# An antibody interface with acyl carrier protein

The target is an acyl carrier protein from Planctomycetia, a small protein of the kind that carries growing fatty acid chains. Its site is mostly helical, with hydrophobic side chains set among many carboxylates and flanked by loops.

Target sequence: MSVEERVIEIVSEQMGVSKDQVSRETSFVNDLGADSLDTVELVMEFEEEFDITIPDEEAEKIQSVGQAIDYIEQHGHSAK

Starting antibody Fv: VH: QVQLQESGPGLVKPSETLSLTCTVSGFDINRAFIHWVRQAPGKGLEWLGVILRGARTRYNTPFTSRLTISVDTSKNQFSLKLSSVTAADTAVYYCARFYWKAATHWGQGTLVTVSS VL: EIVLTQSPDFQSVTPKEKVTITCRASQSVNDVLHWYQQKPDQSPKLLIKHASELVSGIPSRFSGSGSGTDFTLTINSLEAEDAATYYCQQQSNNSVTFGQGTKLEIK

Computed backbone of the complex, before any changes:
Amino acid sequence: MSVEERVIEIVSEQMGVSKDQVSRETSFVNDLGADSLDTVELVMEFEEEFDITIPDEEAEKIQSVGQAIDYIEQHGHSAK
Amino acid sequence: QVQLQESGPGLVKPSETLSLTCTVSGFDINRAFIHWVRQAPGKGLEWLGVILRGARTRYNTPFTSRLTISVDTSKNQFSLKLSSVTAADTAVYYCARFYWKAATHWGQGTLVTVSS
Amino acid sequence: EIVLTQSPDFQSVTPKEKVTITCRASQSVNDVLHWYQQKPDQSPKLLIKHASELVSGIPSRFSGSGSGTDFTLTINSLEAEDAATYYCQQQSNNSVTFGQGTKLEIK
């Protein structure tokens, strides 16, 4: 499963929305109504799934599905 | 194996501060959501709050002025302080690990009685 | 705040019967709705997560269904050990709420 497919799956499951509502352009706050608890939970789930660490200042920059995918692909090539 | 254990005094006087700890093991506390939930005798479950990474907290609205949740990562301990307690704060207090928005693991709970 | 309302509050049940418990949310929670069982003097135990996903180790007589605002927990062929209080729970809007509980007792 690609990074993109897996990120979309996580976001879909975490936010309780169908995968066809989630694309690279999807904003967590503006499009999915994510609150601050949701965004922290999403970042932590990405860290766990892809075996990476996302510093808090980088996590604050991740506001869309595409930004999450790009960060993970840049930093998580050894993910299990 | 994930384990959570609440501890603290069983009796607290009115107007004082209730102070509890939750000692955890079996997971990295920097990668977990630990929530506090209480249950008054014979009543339902009431969510109190959660502490996030970076010491950020979210509290249930009625408790925002009285509740402090904190973490000591060197001891694998989460703490709850509830100030200005009354008899209405008598309850079993639980800490629980949430995963994907569900409470997957619960401590055994500790009863706190507020009485003179 | 999202209020979860369970029905019934209490039910006296006979072993081997099919039992249904409902949970209604004041606004949509999509499928982010979970069910717990709590026996006397015990911590709650997660039964069903995300409306319909049975947790590992939970007997298959338990099932869940629903989405949006209306959810159902079903016990097919009740056993005496299922006498307990059942709670639904959601997390959204920076908060967690529980239903008021449904107590099942054996006749």
């Amino acid at each position: 499963m690609s990074v993109e497919e897996r990120v979309i799956e996580i976001v879909s499951e975490q936010m309780g929305v169908s995968k066809d509502q989630v694309s690279r352009e999807t904003s967590f706050v503006n499009d999915l109504g994510a609150d601050s608890l949701d965004t922290v939970e999403l970042v932590m789930e990405f860290e766990e799934e892809f075996d990476i660490t996302i510093p808090d200042e980088e996590a604050e920059k991740i506001q869309s599905v595409g930004q999450a995918i790009d960060y993970i692909e840049q930093h998580g090539h050894s993910a299990k | 194996q994930v384990q959570l254990q609440e501890s603290g005094p069983g009796l607290v006087k009115p107007s004082e501060t209730l102070s509890l700890t939750c000692t955890v093991s079996g997971f990295d506390i920097n990668r977990a959501f630990i929530h506090w939930v209480r249950q008054a005798p014979g009543k339902g479950l009431e969510w109190l709050g959660v502490i996030l990474r970076g010491a950020r907290t979210r509290y249930n609205t009625p408790f925002t002025s009285r509740l402090t949740i904190s973490v000591d990562t060197s001891k694998n301990q989460f703490s709850l302080k509830l100030s200005s307690v009354t008899a209405a704060d008598t309850a079993v207090y639980y800490c629980a690990r949430f995963y994907w928005k569900a409470a997957t693991h619960w401590g055994q709970g500790t009863l706190v009685t507020v009485s003179s | 705040e999202i209020v979860l309302t369970q029905s019934p509050d209490f039910q006296s049940v006979t072993p081997k019967e099919k039992v249904t418990i409902t949970c209604r949310a004041s606004q949509s929670v999509n499928d982010v709705l979970h069910w717990y069982q709590q026996k006397p003097d015990q911590s709650p135990k997660l039964l069903i997560k995300h409306a319909s996903e049975l947790v590992s180790g939970i007997p298959s007589r338990f099932s869940g269904s629903g989405s949006g605002t209306d959810f159902t927990l079903t016990i097919n062929s009740l056993e005496a050990e299922d006498a307990a209080t059942y709670y639904c729970q959601q997390q959204s809007n920076n908060s967690v709420t529980f239903g008021q509980g449904t107590k099942l007792e054996i006749k």

Numbering is sequential along each chain. Binder residues are labelled heavy or light, and unlabelled residues belong to the target. Structures and binding effects alike are model predictions, so experiments might show something different. Each design is made from, and compared with, the best so far, called the template.

## The central helix and neighbouring loops

The first design has asparagine in place of heavy Phe33, which rests against target Val40, Glu41 and Met44, and threonine in place of light Ser92, which grazes Asp35. This variant is predicted to bind worse. No reliable pose emerges, so contacts cannot explain why.

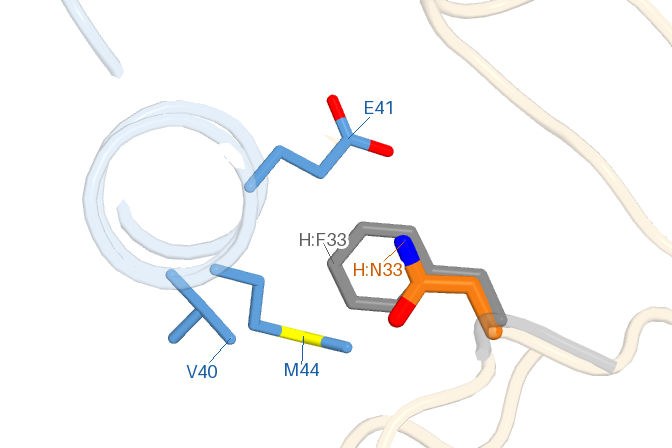
Asparagine (orange) in place of heavy Phe33 (gray), overlaid on the template's pose, with target Val40, Glu41 and Met44 in blue. Here and below, any dashes link polar atoms that lie close in one sampled model; the text counts only contacts that most of the models share.

Next come leucine in place of heavy Arg56, tyrosine in place of heavy Trp100 and lysine in place of light Asp31. The arginine brushes Val40, the tryptophan covers Ile10, Glu13, Gln14 and Glu45, and the aspartate meets Gly16. The modelled grip is far tighter, and this becomes the template. Leucine packs against Val40, tyrosine covers the same patch as tryptophan, and lysine forms a backbone hydrogen bond with Gly16. Hydrophobic contact and one less carboxylate near an acidic target may both help, but the credit cannot be divided.

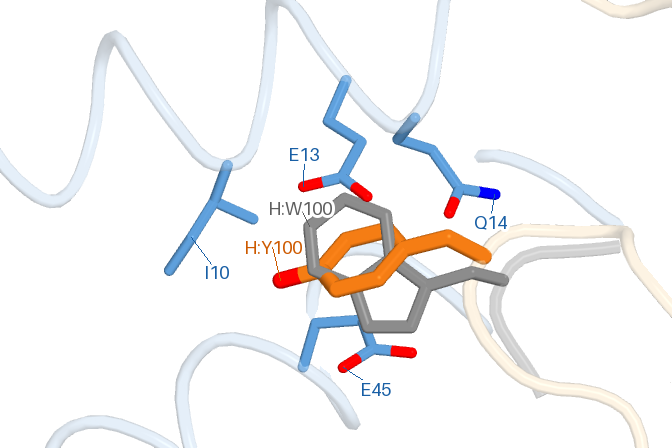
Tyrosine in place of heavy Trp100, beside target Ile10, Glu13, Gln14 and Glu45.

## Heavy CDR3 and the target's helices

Phenylalanine in place of heavy Tyr100, on that same patch, accompanies glycine in place of heavy Lys101, which bonds to Asp38 and the Gln14 backbone. Computed affinity turns out lower. The ring leaves Ile10 and Glu13, and glycine only skims Glu41. Losing the lysine's salt bridge is a plausible cause.

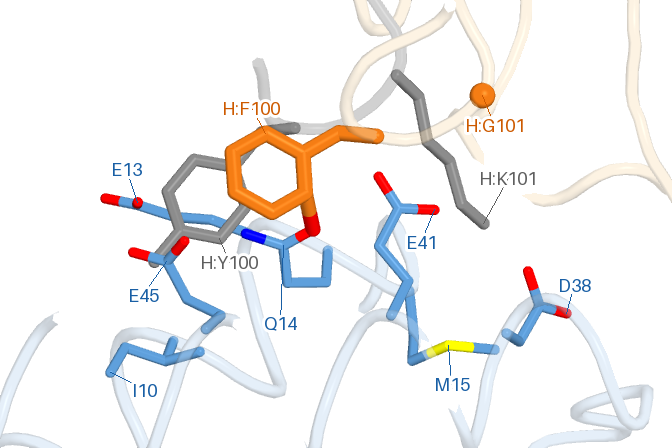
Phenylalanine and glycine in place of heavy Tyr100 and Lys101, near target Gln14, Asp38 and Glu41.

Arginine in place of heavy Tyr99, which has no steady contact in the template, is expected to raise affinity. The arginine lies against Glu45 and forms a salt bridge with it, so charge pairing probably explains the gain. This design becomes the template.

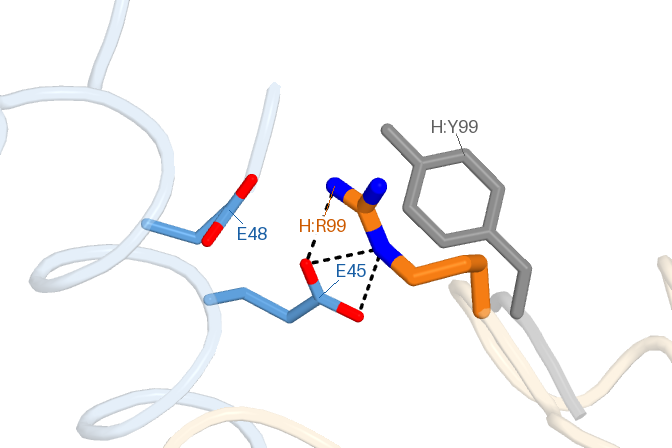
Arginine in place of heavy Tyr99, near target Glu45 and Glu48.

Histidine now goes in place of heavy Arg99, the partner of Glu45, and arginine in place of heavy Tyr100, the ring over Ile10, Glu13 and Gln14. The interface is predicted to bind far worse. Histidine hydrogen-bonds to Glu45, while the new arginine pairs with Glu13, Glu45 and Glu49. Extra salt bridges apparently cannot make up for the ring's packing and the original charge pair.

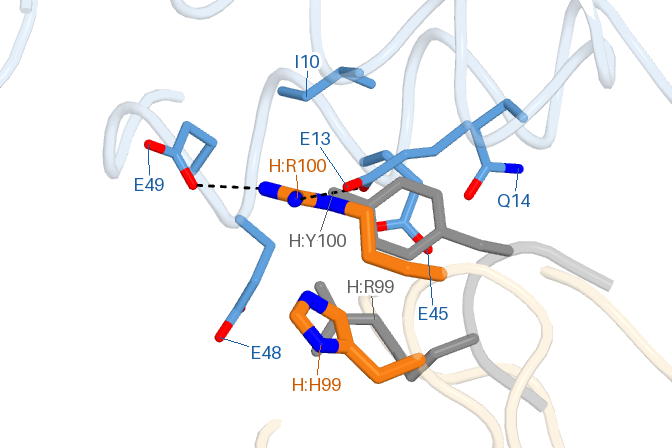
Histidine and arginine in place of heavy Arg99 and Tyr100, near target Glu13, Glu45 and Glu49.

## The flanks of the site

Another design has arginine in place of light Val32, which lightly touches Gln14, Met15 and Gly16. Its predicted grip is looser. Arginine packs against Met15 and Gly16 and bonds to the Met15 backbone, but heavy Lys101 and light His50 lose their hydrogen bonds to the target backbone. The larger side chain may be disturbing its neighbours.

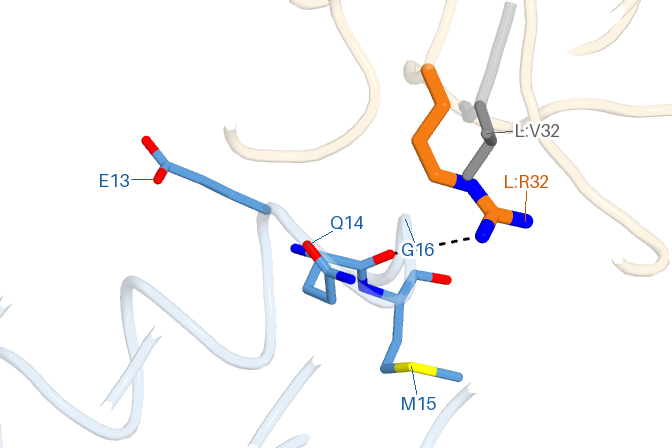
Arginine in place of light Val32, beside target Gln14, Met15 and Gly16.

Across the site, isoleucine goes in place of heavy Arg31, which pairs with Asp51, and phenylalanine in place of heavy Arg53, which pairs with Glu47 and Asp56. Modelled affinity comes out lower. Isoleucine meets Glu48 and phenylalanine scarcely reaches Met44, probably a poor exchange for salt bridges on this acidic flank.

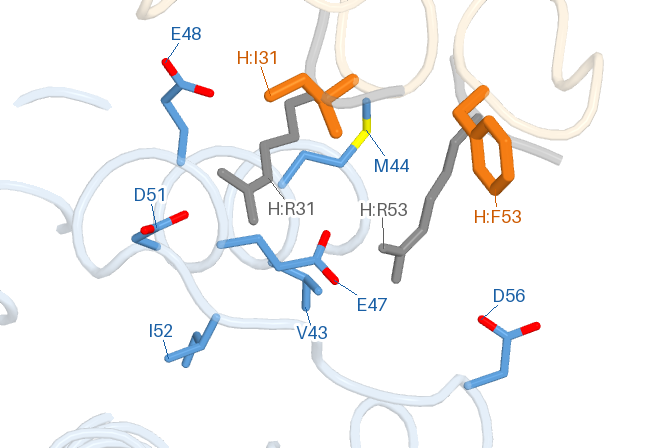
Isoleucine and phenylalanine in place of heavy Arg31 and Arg53, near target Glu47, Asp51 and Asp56.

Alanine in place of light Val32 and threonine in place of light Ser92 alter faint contacts around Met15 and Asp35, respectively. Together they are expected to lower affinity. Alanine grazes only Gly16, threonine has no stable partner, and heavy Val50 leaves Leu37. The cost may be indirect.

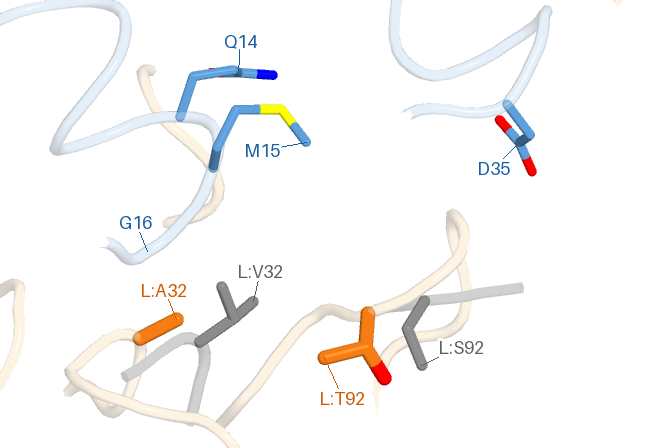
Alanine and threonine in place of light Val32 and Ser92, near target Gly16 and Asp35.

## Heavy CDR3 and its surroundings

The next design has lysine in place of heavy Arg99, glycine in place of heavy Lys101 and serine in place of light Asn30. The old residues bond to Glu45, Asp38 and the Met15 backbone, respectively. It is predicted to bind far worse. The new lysine pairs with Glu48, glycine hardly reaches Gln14, and serine meets Val17. Giving up the original polar bonds probably outweighs these new contacts.

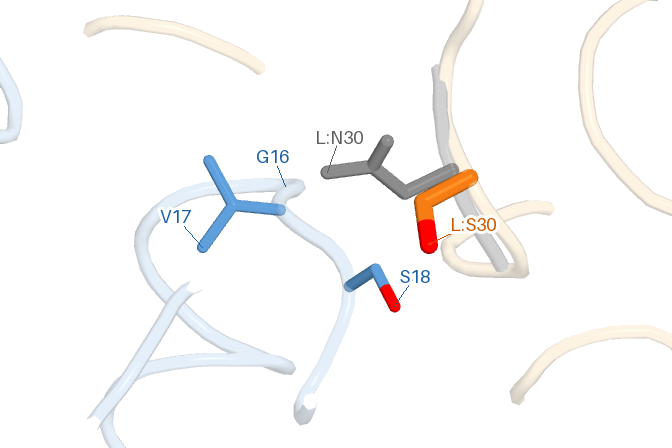
Serine in place of light Asn30, with the template overlaid on the new pose, near target Gly16 and Val17.

Leucine in place of heavy Tyr100 comes with tyrosine in place of heavy Lys101. Both old residues touch Gln14, the ring also covering Glu13 and the lysine pairing with Asp38. The computed grip is far looser. Leucine keeps only Ile10 and Glu45, while the new tyrosine touches Gln14 and hydrogen-bonds to Glu41. Reduced packing and the missing charge may both contribute.

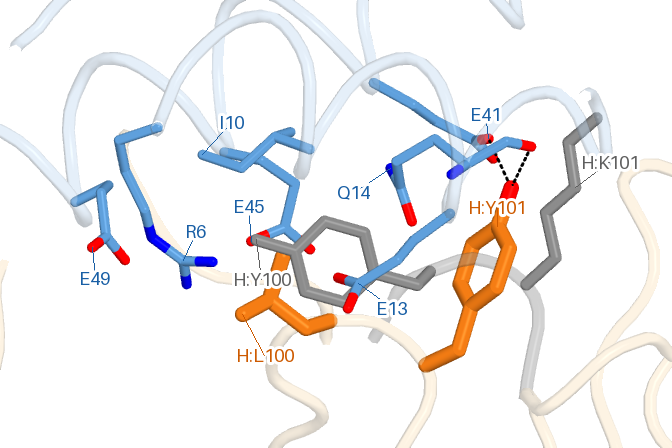
Leucine and tyrosine in place of heavy Tyr100 and Lys101, near target Ile10, Gln14 and Glu41.

## Along the target from Asp35 to Met44

Here tryptophan stands in place of heavy Phe33, valine in place of heavy Leu56 and threonine in place of light Val32. The phenylalanine contacts Glu41, Met44 and Glu45, the leucine meets Val40, and the old valine skims the Met15 region. Predicted affinity is about unchanged, and the template stays. Tryptophan keeps the same partners, valine loses Val40, and threonine remains peripheral. The larger ring seems to add little, though opposing effects could cancel.

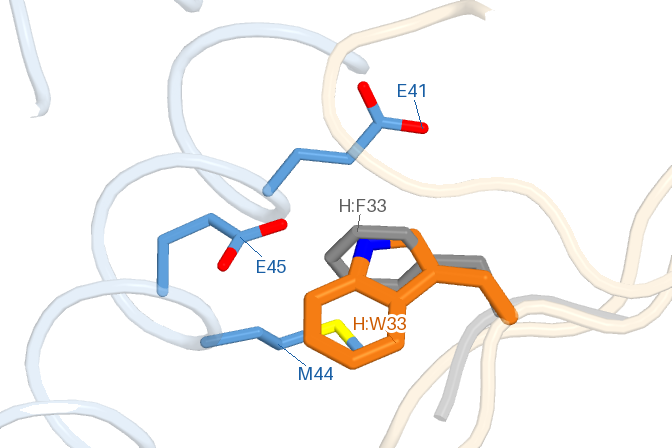
Tryptophan in place of heavy Phe33, beside target Glu41, Met44 and Glu45.

Threonine in place of that peripheral light Val32 is now paired with threonine in place of light Asn94, which hydrogen-bonds to Asp35, Ser36 and Leu37. These substitutions are expected to lower affinity. Light Thr32 bonds to the Glu13 backbone and light Thr94 to Asp38. The asparagine's network at the start of the helix is the likelier loss.

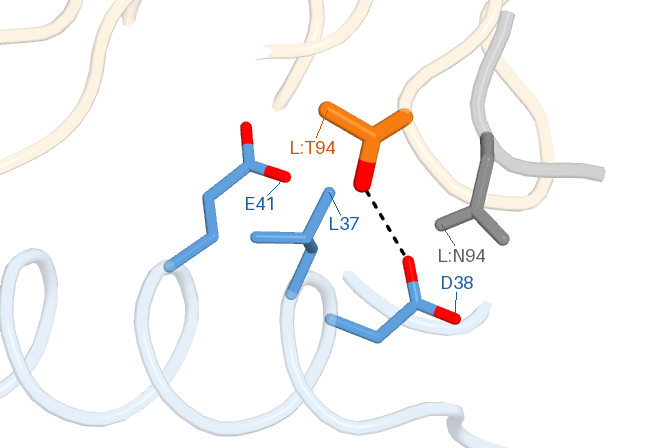
Threonine in place of light Asn94, with the template overlaid on the new pose, near target Leu37 and Asp38.

Another design puts lysine in place of heavy Arg31, tryptophan in place of heavy Leu52 and valine in place of light Asn93. The arginine bonds to Asp51 and the Ile52 backbone, the leucine covers Leu37, Val40, Glu41 and Met44, and the asparagine's backbone bonds to Asp35. The modelled interface binds far worse. Valine keeps the backbone bond, lysine keeps Asp51 but loses Ile52 and Glu48, and tryptophan gains no partner. Shorter reach in the lysine and crowding by the tryptophan are possible causes.

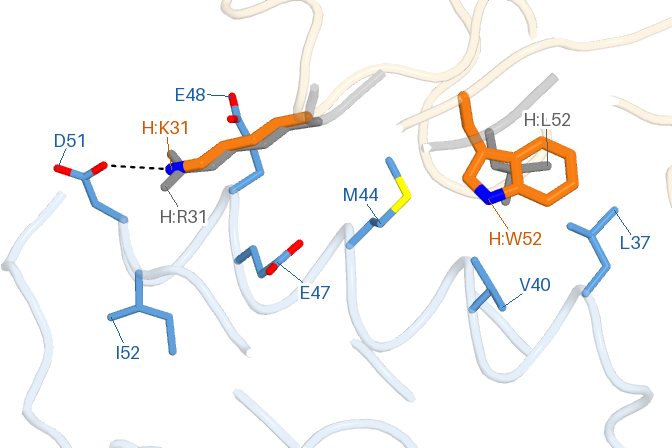
Lysine and tryptophan in place of heavy Arg31 and Leu52, near target Val40, Met44 and Asp51.

## Across the heavy-chain loops

Leucine in place of heavy Arg31 and glycine in place of heavy Lys101 change the partners of Asp51 and Asp38. The predicted grip is far looser. Leucine touches only Glu48, and glycine makes no lasting contact. Removing salt bridges from separate parts of the site probably accounts for the drop.

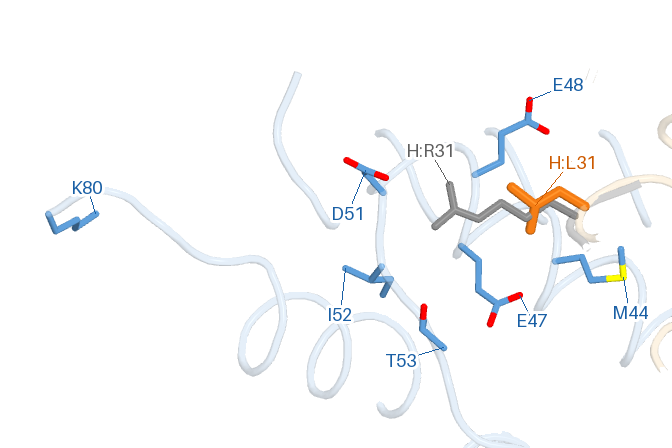
Leucine in place of heavy Arg31, near target Glu48, Asp51 and Ile52.

Phenylalanine in place of heavy Tyr100, this time alone, removes the hydroxyl from the ring over Ile10, Glu13, Gln14 and Glu45. Computed affinity turns out about the same, and the template keeps tyrosine. Phenylalanine retains those contacts and adds Glu49. The hydroxyl thus seems dispensable, which implicates the glycine in the earlier design with heavy Phe100 and heavy Gly101.

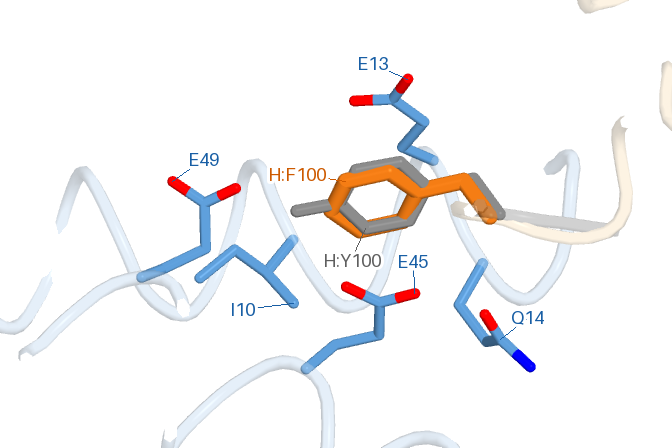
Phenylalanine in place of heavy Tyr100, beside target Ile10, Glu13, Gln14 and Glu45.

Leucine in place of heavy Arg53 changes a residue that touches Met44, pairs with Glu47 and Asp56, and bonds to the Ile54 backbone. This is expected to lower affinity greatly. Leucine finds no steady contact, suggesting that the position needs arginine's reach and charge.

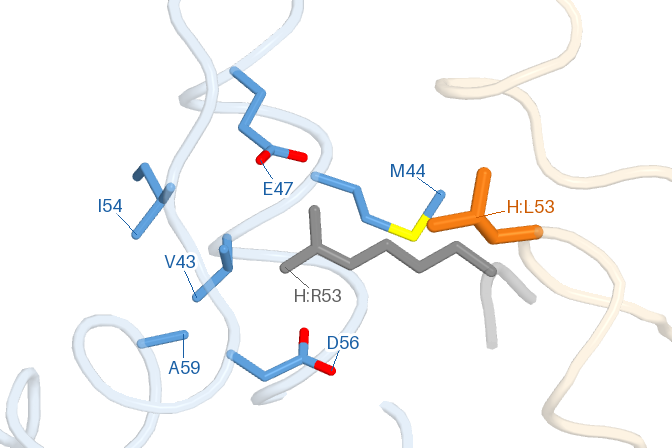
Leucine in place of heavy Arg53, near target Glu47, Ile54 and Asp56.

Alanine in place of heavy Phe33 comes with phenylalanine in place of heavy Arg58. The old ring contacts Glu41, Met44 and Glu45, while the arginine bonds to Ser36 and touches Leu37. This variant is predicted to bind better and becomes the template. Alanine just brushes Glu41 and Met44, the new ring lies against Ser36 and Leu37, and heavy Tyr100 gains a hydrogen bond to Glu45. A ring may suit Leu37, and alanine may give its neighbours room, but neither substitution is tested alone.

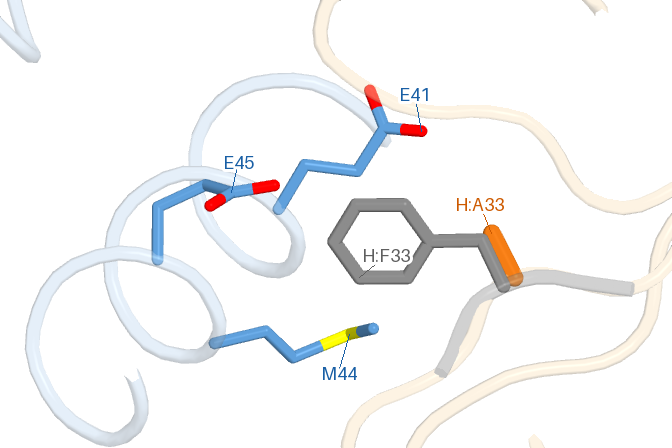
Alanine in place of heavy Phe33, near target Glu41, Met44 and Glu45.

## The whole interface

This last template is the best design overall, predicted to bind far better than the start. It carries forward heavy Ala33, Leu56, Phe58, Arg99 and Tyr100, together with light Lys31.

Its sequence: VH: QVQLQESGPGLVKPSETLSLTCTVSGFDINRAAIHWVRQAPGKGLEWLGVILRGALTFYNTPFTSRLTISVDTSKNQFSLKLSSVTAADTAVYYCARFRYKAATHWGQGTLVTVSS VL: EIVLTQSPDFQSVTPKEKVTITCRASQSVNKVLHWYQQKPDQSPKLLIKHASELVSGIPSRFSGSGSGTDFTLTINSLEAEDAATYYCQQQSNNSVTFGQGTKLEIK

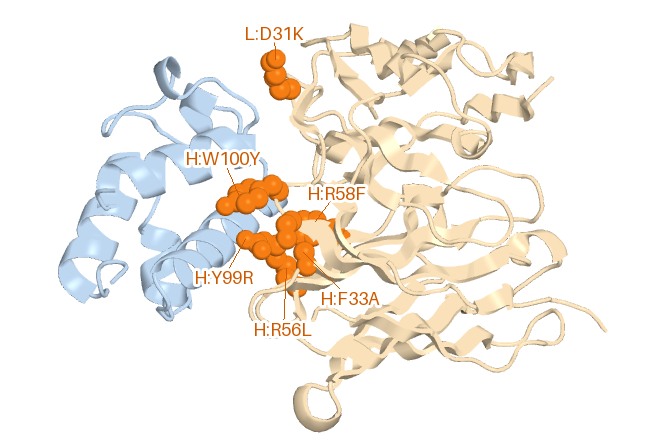
The final complex, with the target pale blue, the binder pale orange and side chains that differ from the start as orange spheres.

The predictions favor positive charges placed against particular carboxylates. Single substitutions support heavy Arg53 against Glu47 and Asp56, and heavy Arg99 against Glu45. Combined substitutions also point to heavy Lys101 against Asp38 and heavy Arg31 against Asp51.

For packing, they favor tyrosine or phenylalanine at heavy position 100, and hydrophobic cover over Leu37, Val40 and Met44, supplied in the best design by heavy Val50, Leu52, Leu56 and Phe58. Heavy position 33 can be small, at least alongside heavy Phe58. Light Asn30 and light Asn94 appear worth keeping for their hydrogen bonds to the target backbone.

The predictions discourage trading the charged anchors for hydrophobic residues or glycine, removing the ring at heavy position 100, and adding bulk at light position 32 or, less certainly, heavy position 52. Even on this acidic target, a new arginine can lower predicted affinity when existing contacts are lost with it.